Target sequence, a DUF6916 domain-containing protein from Hahella (possibly one domain of it): MFTHDQFQSNQDKTFYATYDSSQPPLELTLVEVSDKKELGGGFESFSVIFKAGKDKGLMPQQTCAVKNDNCGAHDIFIVPVAEKDDCYLYESVFSYKVGN

Starting antibody Fv sequence: VH: EVTLKESGPALVKPTQTLTLTCTFSGFSLSDLSVGVGWIRQPPGKALEWLANIDHEDEKQYNPSLKNRLTISKDTSKNQVVLTMTNMDPVDTATYYCARVRFTFYDVWGQGTMVTVSS VL: DIQMTQSPSSLSASVGDRVTITCLASEDINRILAWYQQKPGKAPKLLIFAARLLQSGVPSRFSGSGSGTDYTLTISSLQPEDFATYYCQQGFLYRYTFGGGTKVEIK

Folding the sequences together gives this model.
């Protein structure tokens, strides 16, 4: 799983999402990393926002393989949440149990 | 300005097929980011999703009603059509069409009341 | 199907009150949740999408929060025009379900 520190260290960097094997990966720019928030029961969460150009259309909500040269590759669930003049915004939410 | 309007019969007899047309303006189903859906509401009851269609002609149906529903579009006329077979008095409701973006219905028609009775 | 349980089913409140409405999903819906306002005889109106994002033209006294299965709509200071029925709706994996509604009535 990508970590909060990995995302914080790669603010404004490019991630690559593969969700259609017949096409080149979608370029995602990491534009926001939220603070960690406690959920109770030893769980915490954070979210990230990506942006992507509109030229490949809208990526529907799904799990896809996402990689970054510094962070490696992981499957993450990505959800389109907004449209701007020149891009779409996508959110991924990470929830996990802290320590034992 | 985005608008949608439902049209169709106000009264349908049991066992008949209901056909509803959604005519919209201010957007087009050639736009990759939008679709149109149908939602109904029986008098005094909660909203119930029926079906969606998008620009790629991808269709989603409420699984409990899937065998009774057909959704189609005419992009050149800015219309979406819903058919529902074998109508029953329990299907009496207000039927809405609405624009869907990112799985959320951001603009709704005014709704049309459909009564199913003998 | 993902079931959405809304609570309370109704509440009475006064102008100026802080109102909280809850939706519980039967499984994780990844913040793919909207809130709608419906006044009698009118179509629903989108208030909040993606659990927390405010629709254009909606007053800032409305806010949404939550993740996983637990979601909340809050009205920070109730106004006369806010007496209505509120619905949540999930769209996880394009399977749409609505909550049963919460009627907010004047006290």
């Amino acid at each position: 799983m990508f970590t909060h520190d990995q995302f914080q260290s790669n603010q404004d960097k490019t991630f690559y999402a593969t969700y259609d094997s017949s096409q080149p990966p979608l370029e995602l720019t990491l534009v926001e990393v939220s603070d960690k928030k406690e959920l109770g029961g030893g769980f915490e969460s954070f979210s990230v926002i990506f942006k992507a150009g509109k030229d490949k259309g809208l990526m529907p909500q799904q799990t896809c393989a996402v990689k970054n040269d510094n962070c490696g590759a992981h499957d993450i669930f990505i959800v389109p949440v907004a449209e701007k003049d020149d891009c779409y915004l996508y959110e991924s939410v990470f929830s996990y149990k802290v320590g034992n | 300005e985005v608008t949608l309007k439902e049209s169709g019969p106000a009264l349908v007899k049991p066992t008949q097929t209901l056909t509803l047309t959604c005519t919209f303006s201010g957007f087009s189903l050639s736009d990759l980011s939008v679709g149109v859906g149908w939602i109904r509401q029986p008098p005094g009851k909660a909203l119930e999703w029926l079906a969606n269609i998008d620009h790629e002609d991808e269709k989603q149906y409420n699984p409990s009603l899937k065998n009774r529903l057909t959704i189609s579009k005419d992009t050149s006329k800015n219309q979406v059509v819903l058919t529902m077979t074998n109508m029953d008095p329990v299907d009496t409701a207000t039927y809405y069409c609405a624009r869907v973006r990112f799985t959320f219905y951001d603009v709704w028609g005014q709704g049309t009341m459909v009564t199913v009775s003998s | 199907d993902i079931q959405m349980t809304q609570s309370p089913s109704s509440l009475s409140a006064s102008v100026g009150d802080r109102v909280t409405i809850t939706c519980l999903a039967s499984e994780d819906i990844n913040r793919i949740l909207a809130w709608y306002q419906q006044k009698p005889g009118k179509a629903p109106k989108l208030l909040i999408f993606a659990a927390r994002l405010l629709q254009s033209g909606v007053p800032s006294r409305f806010s949404g929060s939550g993740s996983g299965t637990d979601y909340t709509l809050t009205i920070s200071s109730l106004q006369p025009e806010d007496f209505a029925t509120y619905y949540c709706q999930q769209g996880f994996l394009y399977r749409y379900t609505f909550g049963g509604g919460t009627k907010v009535e004047i006290k």

The site lies mostly on the target's strands, where hydrophobic Phe77, Val79, Val81 and Val93 are joined by acidic Glu83 and Glu91. Target loop residues Leu58, Pro60 and Gln61 also take part. In the starting design, the heavy chain meets the region around target Leu58 and Glu83, while the light chain covers target Gln61, Phe77 and Glu91.

All structures and outcomes here are computational predictions, and none comes from an assay. Residues are numbered sequentially along each chain, not by an antibody scheme. Each variant is built on and compared with the current lead, initially the starting design.

## Variant 1

With heavy-chain Arg101Lys and light-chain Arg31His, the variant scores above the starting design and becomes the current lead. In CDR-H3, lysine keeps arginine's salt bridge to target Glu83. In CDR-L1, histidine trades a salt bridge with target Glu91 for a hydrogen bond and packing against that residue, while still touching target Val93. The compact ring may fit this surface better, but either mutation could be responsible.

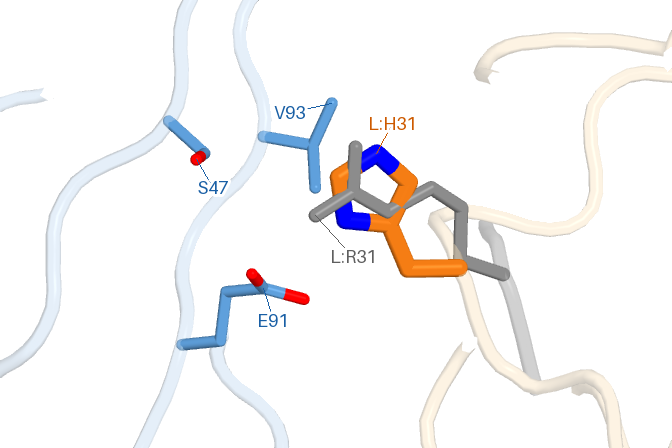
Light-chain Arg31His, with the old side chain in gray, the new one in orange, and target Ser47, Glu91 and Val93 in blue. In every panel, a dashed line is a polar contact in that particular model; the discussion ignores those that don't recur across predictions.

## Variant 2

Light-chain Phe92Ser and Tyr94Arg together score far below the current lead. In the lead's CDR-L3, Phe92 rests against target Phe77, while Tyr94 lies on target Pro60 and Gln61 and hydrogen-bonds to the Gln61 backbone. The variant cannot be placed reliably on the target, so its contacts are unknown. Exchanging both rings for polar side chains probably removes useful packing.

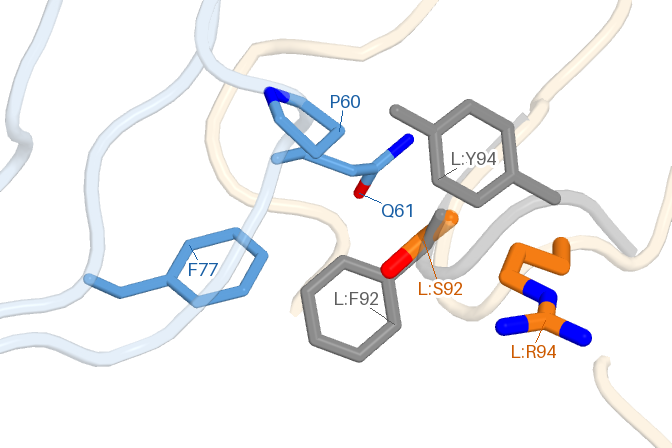
Light-chain Phe92Ser and Tyr94Arg, overlaid on the lead's pose, with target Pro60, Gln61 and Phe77.

## Variant 3

Pairing heavy-chain Leu32Phe with light-chain Asp28Thr ranks much lower than the current lead. Heavy-chain Leu32, in CDR-H1, only grazes target Gly57, Leu58 and Tyr88, and light-chain Asp28, in CDR-L1, has no consistent partner. Such slight contacts do not explain the drop, and the variant's own pose is too uncertain to interpret.

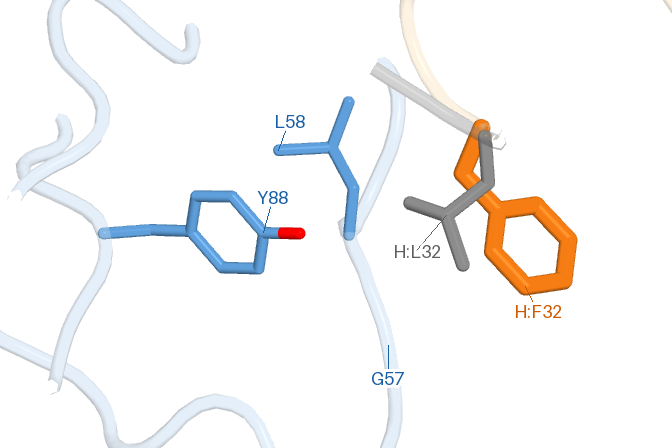
Heavy-chain Leu32Phe with target Gly57, Leu58 and Tyr88.

## Variant 4

Heavy-chain Phe104Tyr and light-chain Asn30Phe together score far above the current lead, and both are carried forward. In CDR-L1, Asn30 packs against target Phe77 alone, whereas phenylalanine also reaches target Val93. In CDR-H3, Tyr104 brushes target Val81, where Phe104 has no lasting contact. Fuller coverage of the hydrophobic patch by light-chain Phe30 is a plausible reason, although this variant does not separate the mutations.

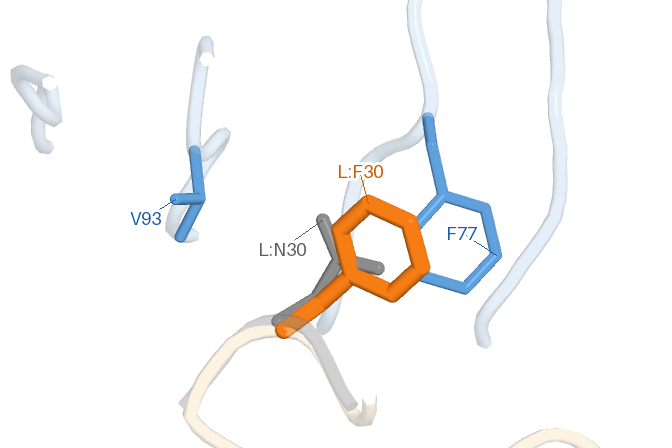
Light-chain Asn30Phe with target Phe77 and Val93.

## Variant 5

Combining heavy-chain Phe102Val with light-chain Ile32Tyr gives a much lower rank than the current lead. Heavy-chain Phe102, in CDR-H3, spreads across target Leu58 and the stretch from Pro80 to Glu83. Light-chain Ile32, in CDR-L1, sits against target Phe77 and Val79. No dependable pose emerges for the variant. Valine may be too small for the first site, tyrosine too large for the second, or both.

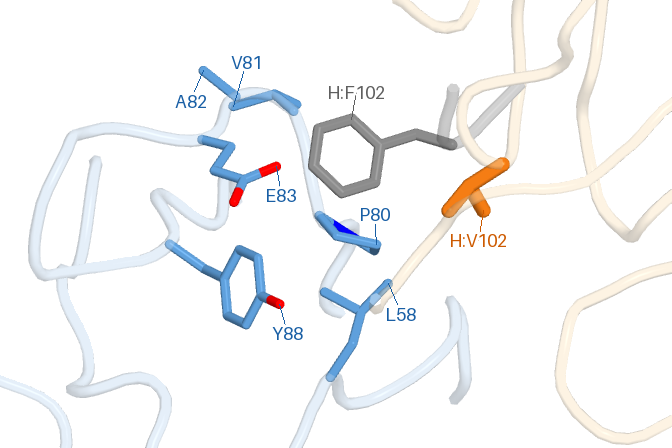
Heavy-chain Phe102Val, overlaid on the lead's pose, with target Leu58, Pro80 to Glu83, and Tyr88.

## Variant 6

With light-chain Asp28Thr and Phe92Met, the variant scores far below the current lead. In the lead, light-chain Asp28 just reaches target Ser95, and light-chain Phe92 lies against target Phe77. The new contacts cannot be modelled with confidence. Flexible methionine may be a poor substitute for the ring, but Asp28Thr also appears in variant 3 and could contribute to both drops.

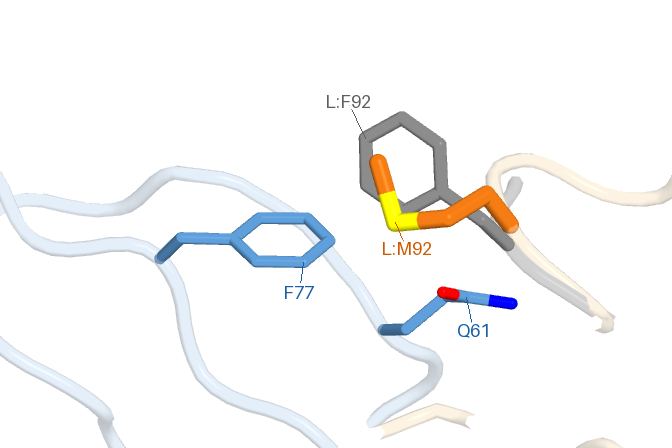
Light-chain Phe92Met with target Gln61 and Phe77.

## Variant 7

Light-chain Arg52Lys plus Leu93His ranks far lower than the current lead. Arg52, in CDR-L2, forms salt bridges with target Glu32 and Glu91. Leu93, in CDR-L3, touches target Phe77 and hydrogen-bonds through its backbone to target Gln61. In the variant the pose shifts, and neither new residue holds a steady contact. Lysine keeps the charge but may lack arginine's reach, though histidine could equally be what disturbs the fit.

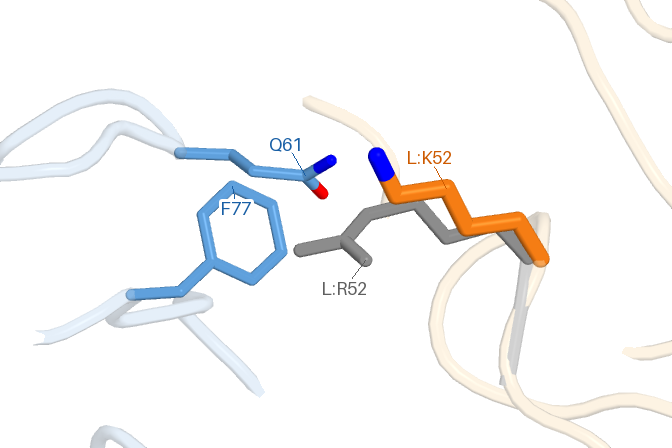
Light-chain Arg52Lys, with the lead overlaid on the variant's pose and target Gln61 and Phe77 drawn.

## Variant 8

The variant carrying heavy-chain Ser33Ile and light-chain Gly91Ser scores below the current lead. In CDR-H1, isoleucine replaces serine's hydrogen bond to target Glu83 with packing against target Leu58, Glu83 and Tyr88. In CDR-L3, Ser91 keeps glycine's backbone hydrogen bond to target Gln61. Elsewhere, target Glu83 loses both its packing with heavy-chain Lys101 and its closeness to the like-charged heavy-chain Asp31. Added hydrophobic contact may not repay a lost polar partner for the carboxylate, but a cost from Gly91Ser remains possible.

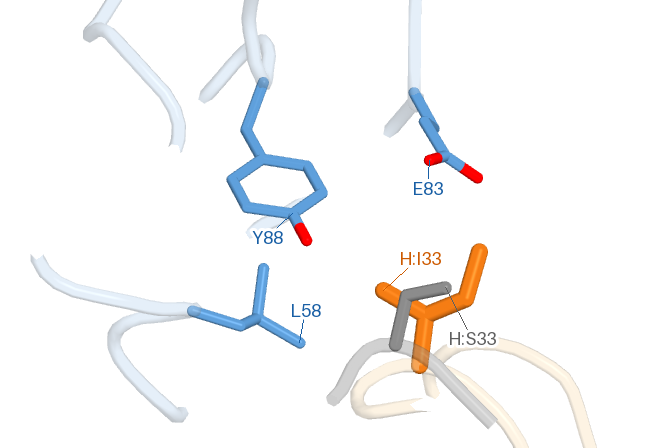
Heavy-chain Ser33Ile with target Leu58, Glu83 and Tyr88.

## Variant 9

On its own, light-chain Arg52Gln scores far below the current lead. The salt bridges to target Glu32 and Glu91 disappear, leaving only a glancing contact with Glu91. As the sole mutation, it shows that this position matters, most likely because a shorter, neutral side chain cannot complement the acidic pair.

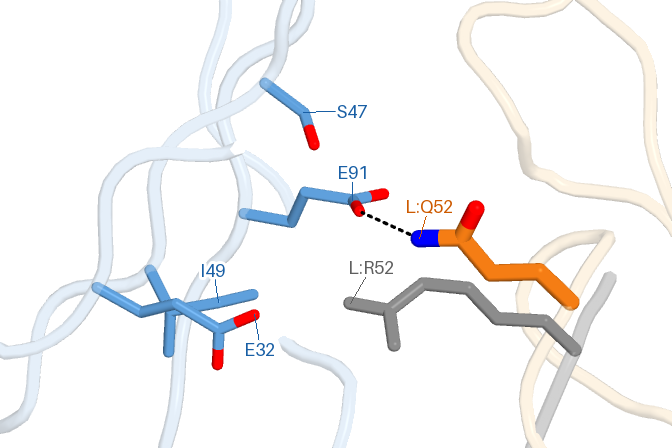
Light-chain Arg52Gln with target Glu32, Ser47, Ile49 and Glu91.

## Variant 10

Heavy-chain Phe102Leu with light-chain Leu53Arg ranks much lower than the current lead. Heavy-chain Leu102 still covers target Leu58, Pro80, Val81 and Ala82, but no longer packs against Glu83. In CDR-L2, Leu53 has no stable contact, and its arginine replacement only skims target Ile49, Val81 and Leu89. Neighbouring light-chain Arg52 loses its salt bridge to target Glu91, and heavy-chain Asp31 is no longer near target Glu83. Both the reduced packing and the broken bridge could contribute.

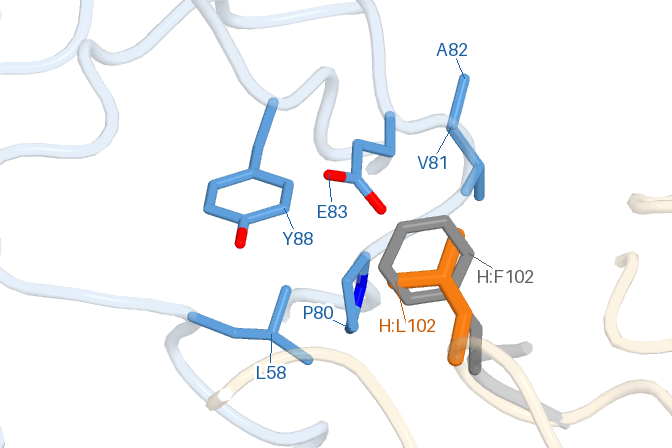
Heavy-chain Phe102Leu with target Leu58, Pro80 to Glu83, and Tyr88.

## Variant 11

Together, heavy-chain Thr103Leu and light-chain Gly91Ser score far below the current lead. Both original residues meet target Gln61: Thr103 lightly from CDR-H3, and light-chain Gly91 through a backbone hydrogen bond. The variant's placement is unreliable. Because Gly91Ser keeps that bond in variant 8, the bulkier leucine or the combination may be crowding this spot.

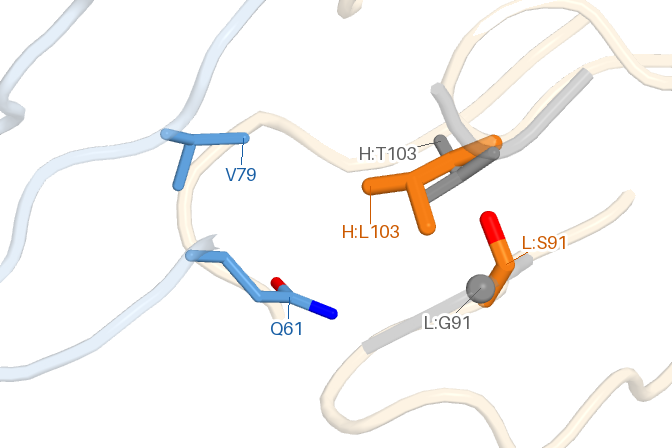
Heavy-chain Thr103Leu and light-chain Gly91Ser with target Gln61 and Val79.

## Variant 12

Introducing heavy-chain Ser33Arg and light-chain Tyr94Asn ranks the design far lower than the current lead. In the lead, the serine hydrogen-bonds to target Glu83, and the tyrosine engages target Pro60 and Gln61. Arginine could in principle pair with the glutamate, but there is no trustworthy pose to show it. It may be too long here, and asparagine may be too short to replace the tyrosine.

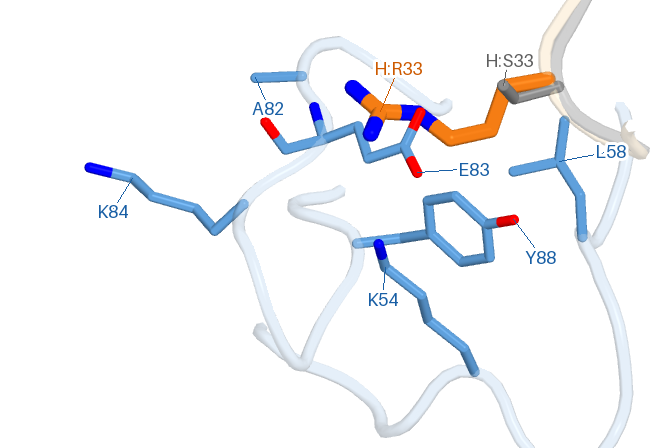
Heavy-chain Ser33Arg, overlaid on the lead's pose, with target residues including Leu58, Glu83, Lys84 and Tyr88.

## Variant 13

Light-chain Phe30Leu alone scores far below the current lead. Leucine keeps the contact with target Phe77 but loses target Val93. Heavy-chain Asp31 also ceases to lie near target Glu83, which should, if anything, ease repulsion. The likely cost is therefore the missing ring, supporting a role for light-chain Phe30 in the gain of variant 4.

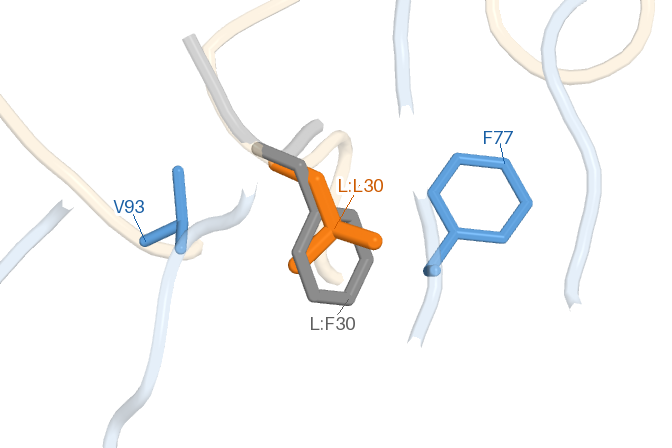
Light-chain Phe30Leu with target Phe77 and Val93.

## Variant 14

Light-chain Phe92Tyr alone ranks higher than the current lead and is carried forward. Either ring packs against target Phe77, and no new hydrogen bond to the target appears. Tyrosine preserves the aromatic surface while adding a polar hydroxyl, but the contacts do not explain the gain.

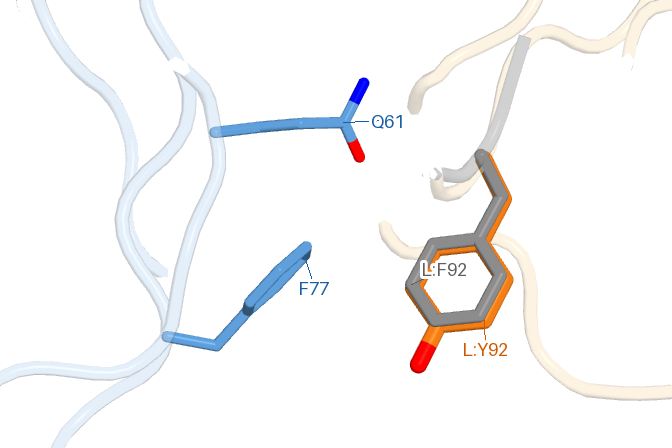
Light-chain Phe92Tyr with target Gln61 and Phe77.

## Variant 15

With light-chain Phe30Ile and Tyr92Phe, the variant scores far below the current lead. Isoleucine still touches target Phe77 and Val93, and the restored phenylalanine still meets Phe77. However, packing is lost between heavy-chain Lys101 and target Glu83, and between light-chain Ile32 and target Phe77. Undoing variant 14 probably explains part of the drop. The rest suggests that a branched aliphatic side chain cannot replace the flat ring of light-chain Phe30, even when it reaches the same partners.

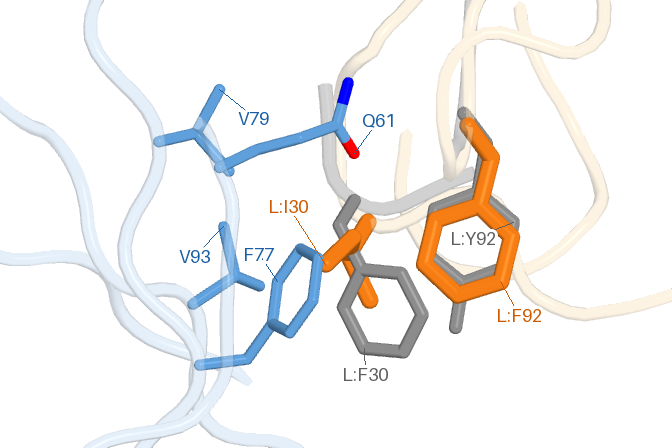
Light-chain Phe30Ile and Tyr92Phe with target Gln61, Phe77, Val79 and Val93.

## Variant 16

Light-chain His31Arg combined with Leu93Gly ranks much lower than the current lead. In place of histidine's hydrogen bond and packing with target Glu91, arginine restores the salt bridge, adds a hydrogen bond to target Ser47 and stays against Val93. Glycine keeps the backbone bond to target Gln61 but gives up Phe77.

Elsewhere, heavy-chain Ser33 gains contact with target Tyr88, and light-chain Leu53 with target Val81. Heavy-chain Leu32 loses target Gly57, and light-chain Phe30 loses target Val93. The lost hydrophobic packing, perhaps with a more flexible CDR-L3, appears to outweigh the additions.

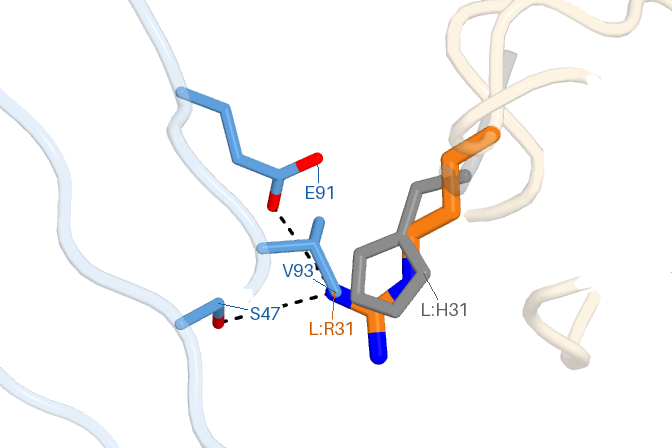
Light-chain His31Arg with target Ser47, Glu91 and Val93.

## Variant 17

The pair of light-chain Phe49Met and Leu93Arg scores far below the current lead. Phe49, a framework residue, lightly touches target Val81 and Ala82, and methionine brushes only Val81. Arginine retains the backbone bond to target Gln61 but loses leucine's packing against Phe77, while heavy-chain Leu32 again loses target Gly57. This suggests that the leucine side chain at light-chain position 93 matters, though it is never mutated alone.

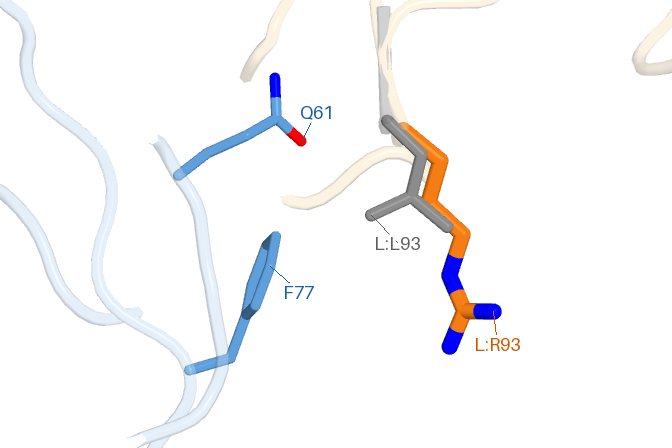
Light-chain Leu93Arg with target Gln61 and Phe77.

## Final design

Variant 14 is the best overall and ranks far higher than the starting design. It carries heavy-chain Arg101Lys and Phe104Tyr with light-chain Asn30Phe, Arg31His and Phe92Tyr, and its interface is predicted with confidence.

Final sequence: VH: EVTLKESGPALVKPTQTLTLTCTFSGFSLSDLSVGVGWIRQPPGKALEWLANIDHEDEKQYNPSLKNRLTISKDTSKNQVVLTMTNMDPVDTATYYCARVKFTYYDVWGQGTMVTVSS VL: DIQMTQSPSSLSASVGDRVTITCLASEDIFHILAWYQQKPGKAPKLLIFAARLLQSGVPSRFSGSGSGTDYTLTISSLQPEDFATYYCQQGYLYRYTFGGGTKVEIK

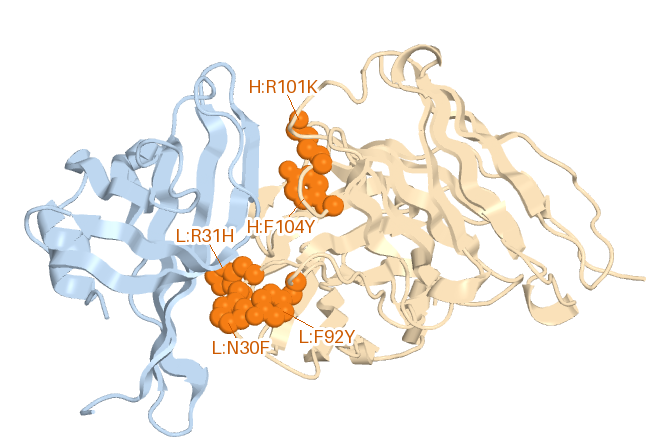
The final complex, with the target in pale blue, the binder in pale orange and side chains that differ from the start as orange spheres.

## What the target wants

The predictions favor aromatic and hydrophobic cover around target Phe77, Val79 and Val93. Light-chain position 30 does best with phenylalanine and position 92 with tyrosine, supported by light-chain Ile32 and Leu93. Heavy-chain Phe102 supplies a broad ring over target Leu58 and Pro80 to Glu83. Target Gln61 is held by light-chain Tyr94 and the backbones of light-chain Gly91 and Leu93.

At the acidic residues, the predictions favor well-placed charged or polar partners: light-chain Arg52 for target Glu32 and Glu91, light-chain His31 for target Glu91, and heavy-chain Lys101 and Ser33 for target Glu83.

The evidence is firmest at light-chain positions 30, 52 and 92, where single mutations isolate the effect; the other preferences are inferred from paired mutations. The predictions argue against replacing the interface rings with aliphatic or small polar side chains, removing the charge at light-chain position 52, enlarging heavy-chain Ser33, or giving up packing on target Phe77 in exchange for polar contacts elsewhere.